# Replacements in a nanobody against a Chloroflexota thioesterase

The binder, a nanobody, covered a surface of a Chloroflexota thioesterase made of hydrophobic strand residues, the loops beside them and short stretches of helix, with charged side chains toward one edge.

Target sequence: MVLLMERAGVAAVDPLLPEGYLTVGAHLDVRHLAPTPVGFEVVARAELLEVDGRALTFRVTLHDGTELAGEGLHRRAIVSLERFGQRVAEKAKQRE

Starting nanobody: DVQLVESGGGLVQPGGSLRLSCAASGDVDVIIIAGWYRQAPGKQRELVATIDLDGDPDYADSVKGRFTISRDNAKNTVYLQMNSLRPEDTAVYYCNALIRPRRGPAGSYWGQGTLVTVSS

Predicted structure:
Amino acid sequence: MVLLMERAGVAAVDPLLPEGYLTVGAHLDVRHLAPTPVGFEVVARAELLEVDGRALTFRVTLHDGTELAGEGLHRRAIVSLERFGQRVAEKAKQRE
Amino acid sequence: DVQLVESGGGLVQPGGSLRLSCAASGDVDVIIIAGWYRQAPGKQRELVATIDLDGDPDYADSVKGRFTISRDNAKNTVYLQMNSLRPEDTAVYYCNALIRPRRGPAGSYWGQGTLVTVSS
Repeated sequence: MVLLMERAGVAAVDPLLPEGYLTVGAHLDVRHLAPTPVGFEVVARAELLEVDGRALTFRVTLHDGTELAGEGLHRRAIVSLERFGQRVAEKAKQRE
Repeated sequence: DVQLVESGGGLVQPGGSLRLSCAASGDVDVIIIAGWYRQAPGKQRELVATIDLDGDPDYADSVKGRFTISRDNAKNTVYLQMNSLRPEDTAVYYCNALIRPRRGPAGSYWGQGTLVTVSS
């Protein structure tokens, strides 16, 4: 459930960003509303609700073909791939 | 519908300055992030600068210290101040923005471009 909702947030925005930019997940707060039997196809959706600087808030839903199985809020942040990569490289240089 | 329109391009001598404008019109609620790209003849389009909703900029190394990106949220307009222009800055400059309209999903929009020529 959580992975599909995060992927829905990515699909909603990341292809629309300037080259070298993407979003990273910051927070996910969801409720399970109904059980989903094994083998059911599930669809996650993300709707952009709020923008605050580089911070994005989505309403996320999970539908199992029969009913709404989950919903909640998902926060993502817009980051530069270059700056994100530099941060990873700097952290790796600080290895024990 | 949302449209982006660039203006401010033209012919300028090396060392000169130009200010590009990118005005968003139509059903604009917020410009989430905007950028300027440029494409010289026979070259790939390259990202020049970006600016987010808080006004936090980022620049390509080739333009740092010479170009300044800014935005006026009340006018839904993004600017590129280009100083100390060089012949290699000659290109068509394009504005791109991720915009949330008042109704409907966010989308990516492009202007048609404005030509900047820097010639001796």

Numbering ran sequentially along each chain and followed no antibody scheme. All structures and binding effects were predicted, not measured, and may be mistaken. Each trial was made on the best design so far, called the parent.

## Trial 1: S108->W

Binder S108, in CDR3, rested against target L16. With S108->W, the binder was predicted to bind worse, and the parent stayed. The variant could not be placed reliably on the target. An indole may have been too bulky for the space beside this leucine.

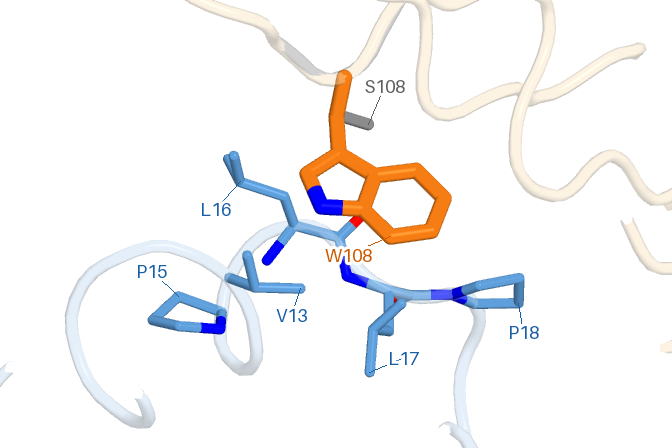
S108->W laid onto the parent's pose near target L16 and P18, with the old side chain gray, the new one orange and target residues blue. In every panel, a dashed line is a polar contact in that particular model; the description keeps to bonds found in a majority of the models.

## Trial 2: I32->F

Binder I32, in CDR1, lay against target V51. Set against the parent, the I32->F variant was inferior in predicted binding and was dropped. Its position on the target was uncertain. Both side chains are hydrophobic, so the problem was probably the ring's size or shape.

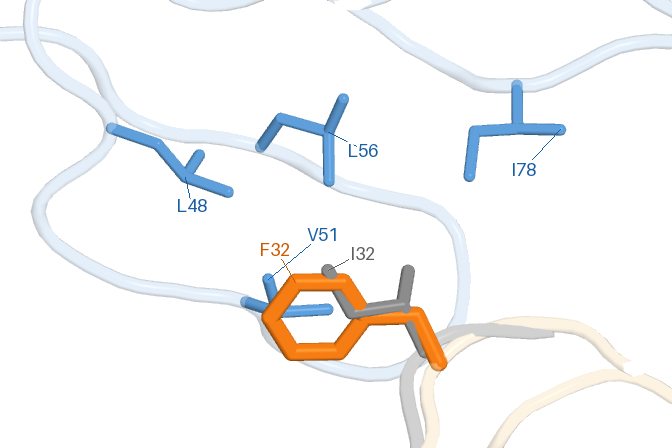
I32->F with target L48, V51, L56 and I78.

## Trial 3: I33->Y + G107->L

Binder I33 in CDR1 contacted target P18 and Y21, while G107 in CDR3 grazed target L16. The I33->Y + G107->L variant was expected to bind more weakly than the parent and was discarded. No dependable binding mode emerged. Both replacements added bulk, and either could have crowded the interface.

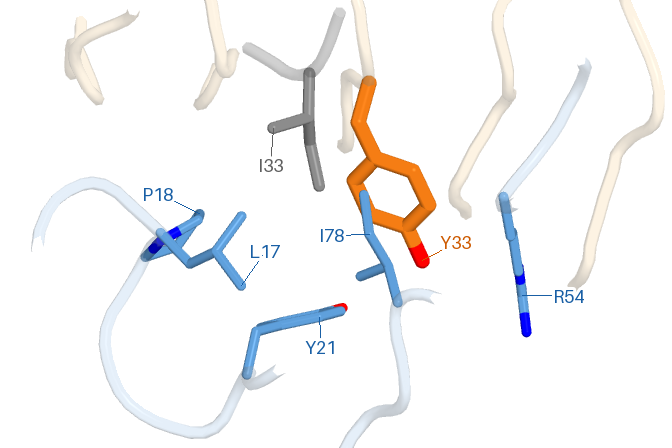
I33->Y with target P18, Y21 and I78.

## Trial 4: T50->L + L98->F

Binder T50 in CDR2 sat against target P18 and Y21 and hydrogen-bonded to the tyrosine, while L98 in CDR3 met target L16. The predicted affinity with T50->L + L98->F trailed that of the parent, which was retained. The complex was too uncertain to interpret. Losing the threonine hydroxyl and fitting a larger ring were both plausible costs.

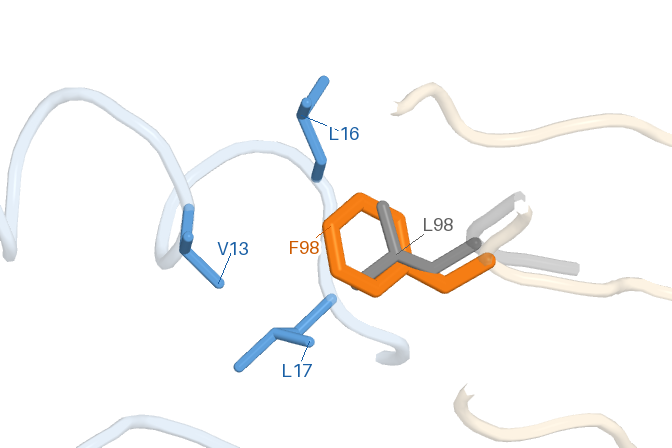
L98->F with target V13, L16 and L17.

## Trial 5: D54->G + A106->P

Binder D54 in CDR2 touched target G53 but lay near the like charge of target D52. Binder A106 in CDR3 only brushed target L16 and L48. With D54->G + A106->P, the binder was predicted to bind better, and this became the parent. The proline settled against target L48, while the glycine kept faint contact with target G53. Added packing, a stiffer CDR3 or relief of repulsion could each have helped, but their shares were not separable.

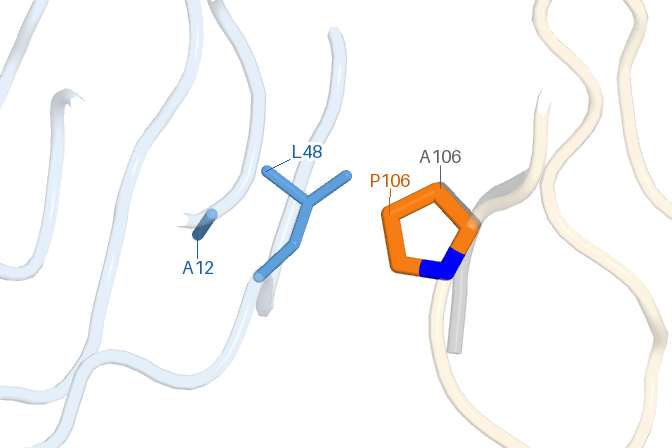
A106->P with target A12 and L48.

## Trial 6: L53->G

Binder L53, in CDR2, leaned on target V51 and G53. Against the parent, the L53->G variant proved superior in computed binding and was carried forward. The glycine hardly reached target G53, but binder V30 now contacted target V51. Removing the leucine probably let CDR1 close onto that valine.

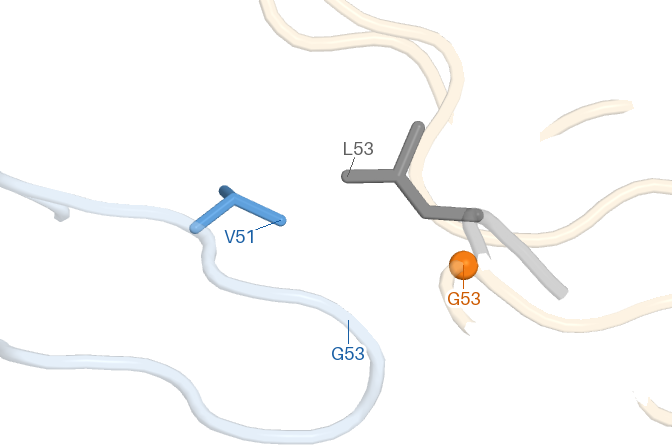
L53->G with target V51 and G53.

## Trial 7: R100->K

Binder R100, in CDR3, lay along target L48 and hydrogen-bonded to the backbone of target L49. The R100->K variant was expected to bind far more weakly than the parent and was rejected. It found no well-defined placement. Lysine kept the charge, which suggested that arginine's broad, flat end mattered more than its charge.

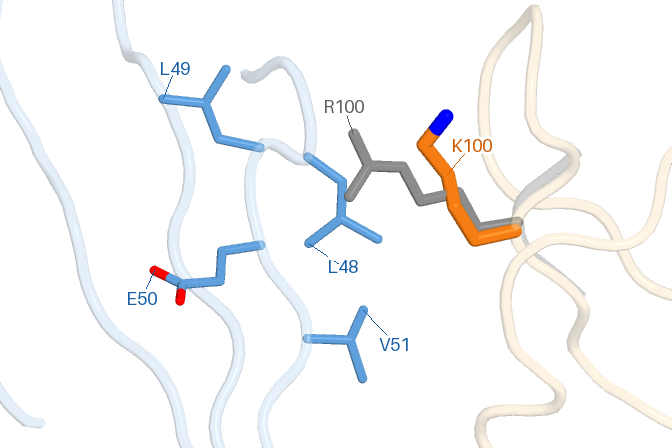
R100->K laid onto the parent's pose beside target L48, L49, E50 and V51.

## Trial 8: G54->N + G107->N

Binder G54 skimmed target G53 and R54, and binder G107 skimmed target L16. The modelled affinity with G54->N + G107->N fell far below the parent's, so neither was kept. The binding geometry was unresolved. An amide beside the leucine or lost backbone freedom might have been responsible, but neither position could be singled out.

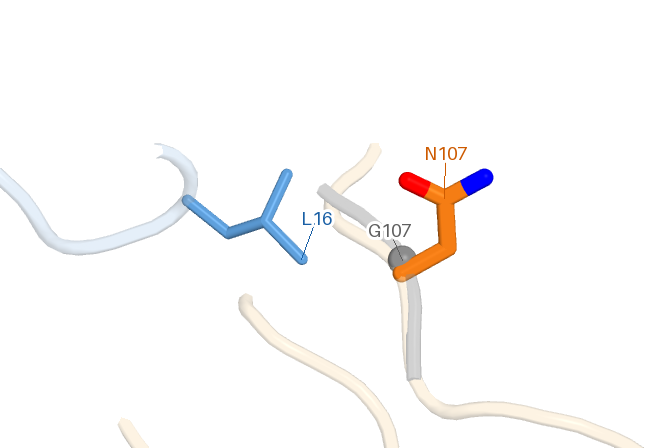
G107->N laid onto the parent's pose near target L16.

## Trial 9: V30->I

Binder V30, in CDR1, rested on target V51. With V30->I, the binder was predicted to bind about equally well, and the parent kept its valine. Isoleucine made the same contact, so the extra carbon apparently fitted without adding anything useful.

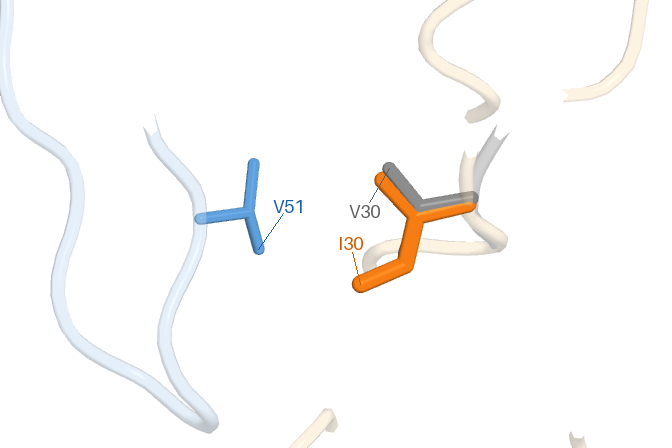
V30->I with target V51.

## Trial 10: V30->Y

The same binder valine, in contact with target V51, was replaced by an aromatic residue. Compared with the parent, the V30->Y variant was inferior in predicted binding and was set aside. Tyrosine still reached target V51, so the contacts did not explain the decline. The site seemed to suit compact, branched side chains.

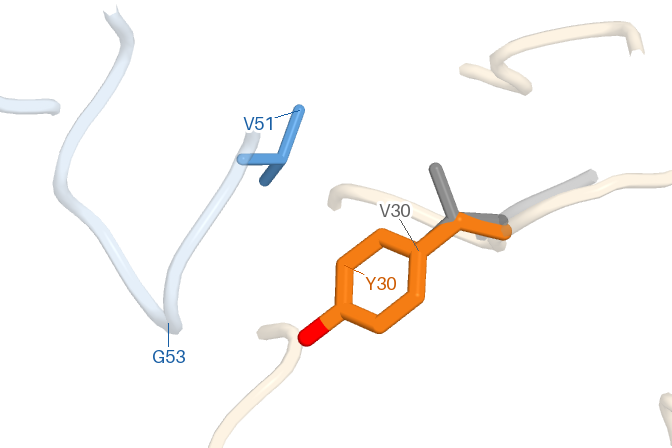
V30->Y with target V51 and G53.

## Trial 11: P57->Y

Binder P57, in CDR2, made only glancing contact with target R83. The P57->Y variant was expected to bind much more weakly than the parent and was not kept. Tyrosine merely grazed target R54, whose salt bridge shifted from binder D56 to binder D58, and binder D52 came against target G53. The proline had probably held this acidic loop in a favorable shape.

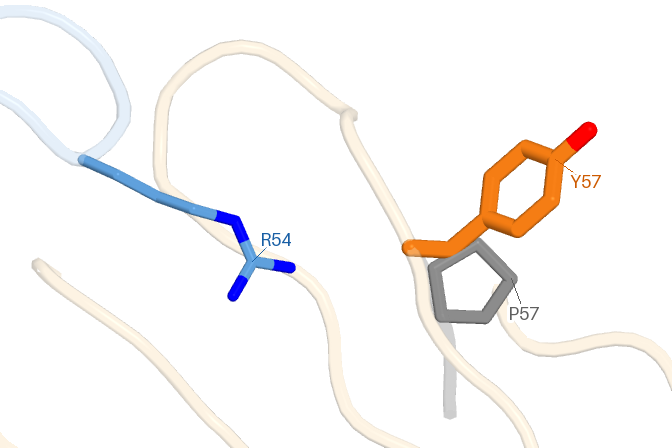
P57->Y with target R54.

## Trial 12: T50->M

Binder T50 combined contact with target P18 and Y21 with a hydrogen bond to that tyrosine. The computed affinity with T50->M trailed the parent's, and threonine stayed. Methionine touched target Y21 and R54 but gave up P18 and the hydrogen bond. Among other shifts, binder I33 lost target Y21, and binder D61 approached the like-charged target E82. Together with the earlier leucine variant, this suggested a need for a small hydroxyl-bearing residue.

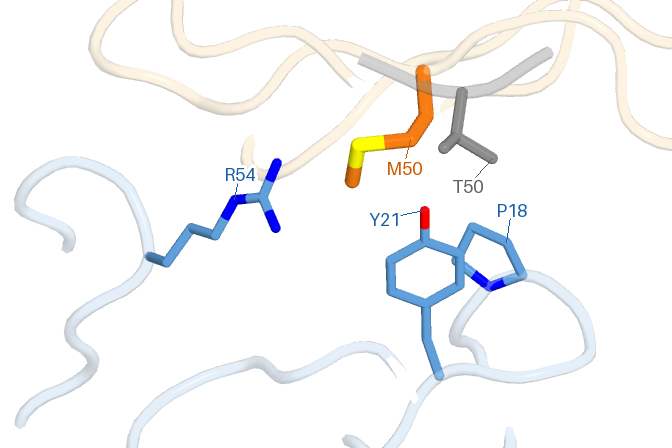
T50->M with target P18, Y21 and R54.

## Trial 13: I33->L

Binder I33 nestled against target P18 and Y21. With I33->L, the binder was predicted to bind far worse, and the parent stood. Leucine kept both partners, but binder T50 lost target P18, which binder Y37 now touched. Binder D56 gained a salt bridge to target R83, while binder D61 neared target E82. Moving the side chain's branch point apparently disturbed a close fit.

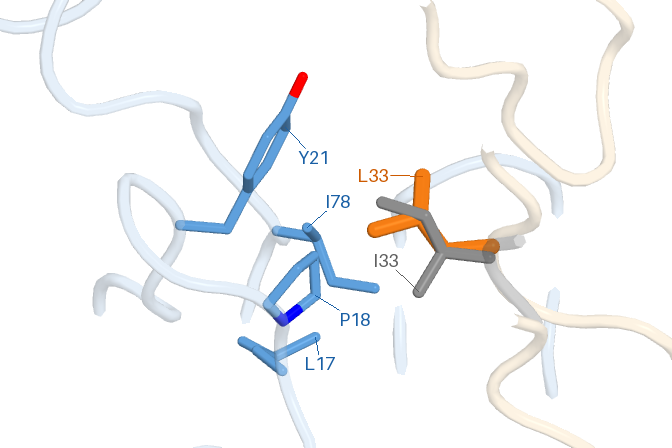
I33->L with target L17, P18, Y21 and I78.

## Trial 14: D58->T

Binder D58, in CDR2, lay near the like charge of target E82. Set against the parent, the D58->T variant was far inferior in modelled binding and was dropped. No trustworthy complex was obtained. In the starting design the aspartate had bonded to target Y21 and R83, so its polar partnerships may have outweighed the repulsion.

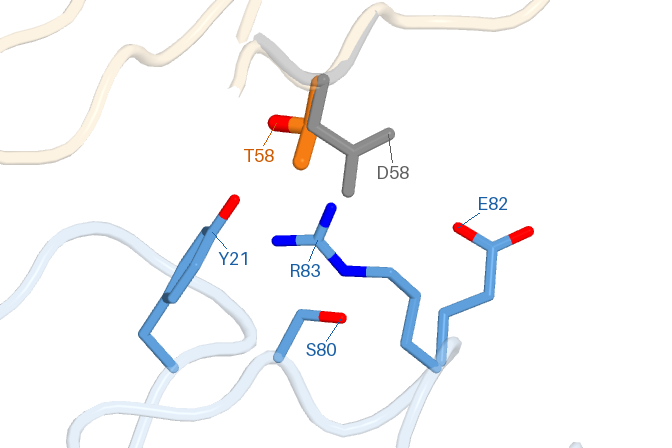
D58->T laid onto the parent's pose near target Y21, S80, E82 and R83.

## Trial 15: D29->R + G54->D

Binder D29 in CDR1 had no lasting target contact, and binder G54 lightly touched target G53 and R54. The D29->R + G54->D variant was expected to bind more strongly than the parent and took its place. R29 likewise had no stable partner. The restored D54 lay against target G53 and R54, forming a salt bridge and a hydrogen bond to the arginine's backbone.

Elsewhere, binder D58 settled against target R83, framework K64 paired with target E82, and binder R100 bonded to the backbone of target L48. The aspartate may have fitted differently now that binder position 53 was glycine, although a contribution from R29 could not be excluded.

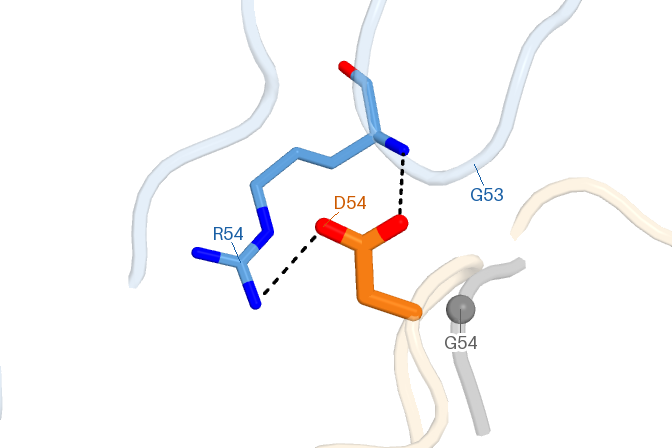
G54->D with target G53 and R54.

## Trial 16: G53->L + P57->A

Binder G53 brushed target G53 and R54, and binder P57 brushed target R83. The predicted affinity with G53->L + P57->A lay far below the parent's, and both were discarded. Leucine contacted target G53 and alanine made a backbone hydrogen bond to target R83. Despite some new polar contacts elsewhere, binder V30 lost target V51, binder D52 lost its salt bridge to target R83, and binder D54 no longer lay against target R54. Renewed crowding and a looser loop both fitted earlier trials.

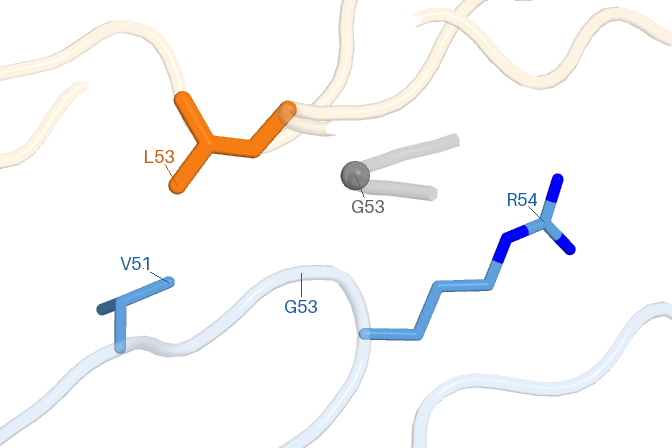
G53->L with target V51, G53 and R54.

## Trial 17: S108->I

Binder S108 now had only marginal contact with target L16. With S108->I, the binder was predicted to bind worse, so serine remained. Isoleucine did press against target L16, but binder D61 moved close to target E82. As with tryptophan, extra bulk here may have nudged the binder out of position.

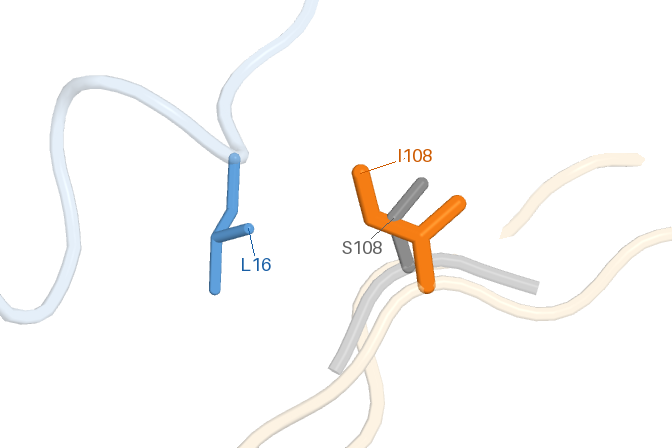
S108->I with target L16.

## Trial 18: R100->F

Binder R100 lay on target L48 and L49 and hydrogen-bonded to both backbones. Against the parent, the R100->F variant was superior in computed binding and was adopted. The ring covered target L48, L49 and V51, while binder R29 took over hydrogen bonding to the backbone of target L49. A broad, flat side chain seemed to suit this hydrophobic strand, which would also explain the result with lysine.

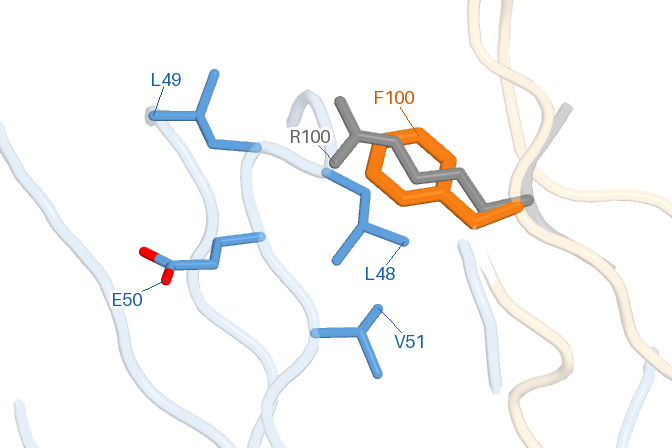
R100->F with target L48, L49, E50 and V51.

## Trial 19: D58->E + G107->P

Binder D58 hydrogen-bonded to target Y21 and S80 and lay against target R83 in a salt bridge, close to target E82. Binder G107 grazed target L16. The D58->E + G107->P variant was expected to bind more weakly than the parent and was not retained. Glutamate lost the bond to target Y21, and proline made no consistent contact. Binder F100 gained target E50, but binder R29 and V30 lost their partners. The longer acid or the constrained CDR3 could have caused this shift.

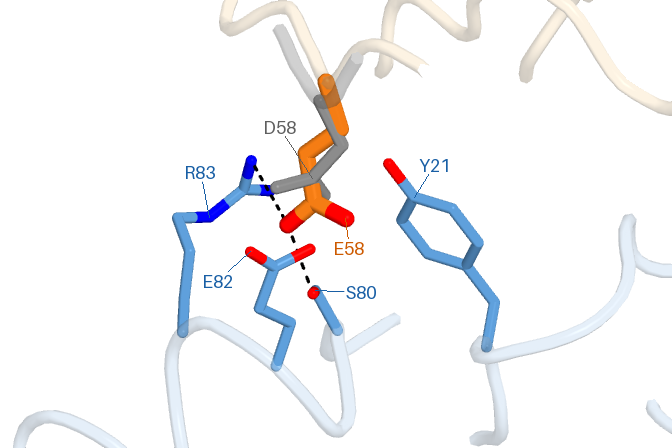
D58->E with target Y21, S80, E82 and R83.

## The resulting design

The best design came from trial 18 and carried D29->R + L53->G + R100->F + A106->P, with position 54 back at aspartate. It was predicted to bind far better than the start, and its interface was modelled with confidence.

Final sequence: DVQLVESGGGLVQPGGSLRLSCAASGDVRVIIIAGWYRQAPGKQRELVATIDGDGDPDYADSVKGRFTISRDNAKNTVYLQMNSLRPEDTAVYYCNALIFPRRGPPGSYWGQGTLVTVSS

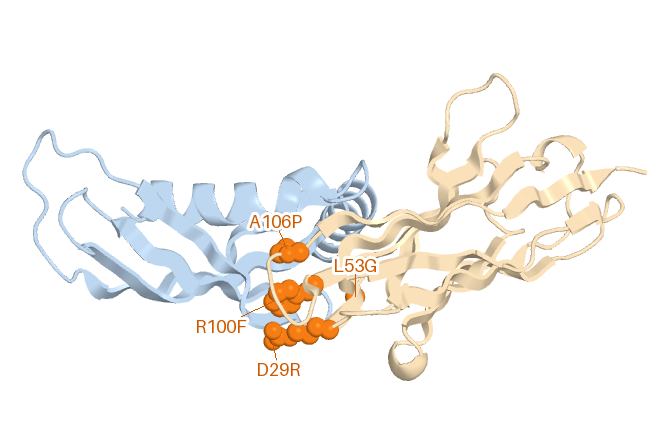
The whole final complex, with the target pale blue, the binder pale orange and side chains differing from the start as orange spheres.

## What this target wanted from a binder

On the hydrophobic strand at target L48, L49 and V51, the predictions favored an aromatic ring at binder position 100 and compact aliphatic residues at 30 and 32. Glycine at binder 53 appeared to give them room. Binder P106 and R29 also contacted this strand, though neither was tested alone.

At target P18 and Y21, they favored the β-branched shape of binder I33 and the small, hydroxyl-bearing T50. Target L16 was covered by binder L98 and a small residue at 108.

Around target R54 and R83, they favored an acidic CDR2, with aspartates at binder 52, 54, 56 and 58 and proline at 57. Binder D58 also bonded to target Y21 and S80, and binder K64 offered a countercharge to target E82.

The predictions argued against aromatics at binder 30 or 32, leucine at 33 or 53, methionine at 50, tyrosine at 57, threonine at 58, lysine at 100 and bulk at 108. Every variant that replaced binder G107 also fared worse, though always alongside another replacement.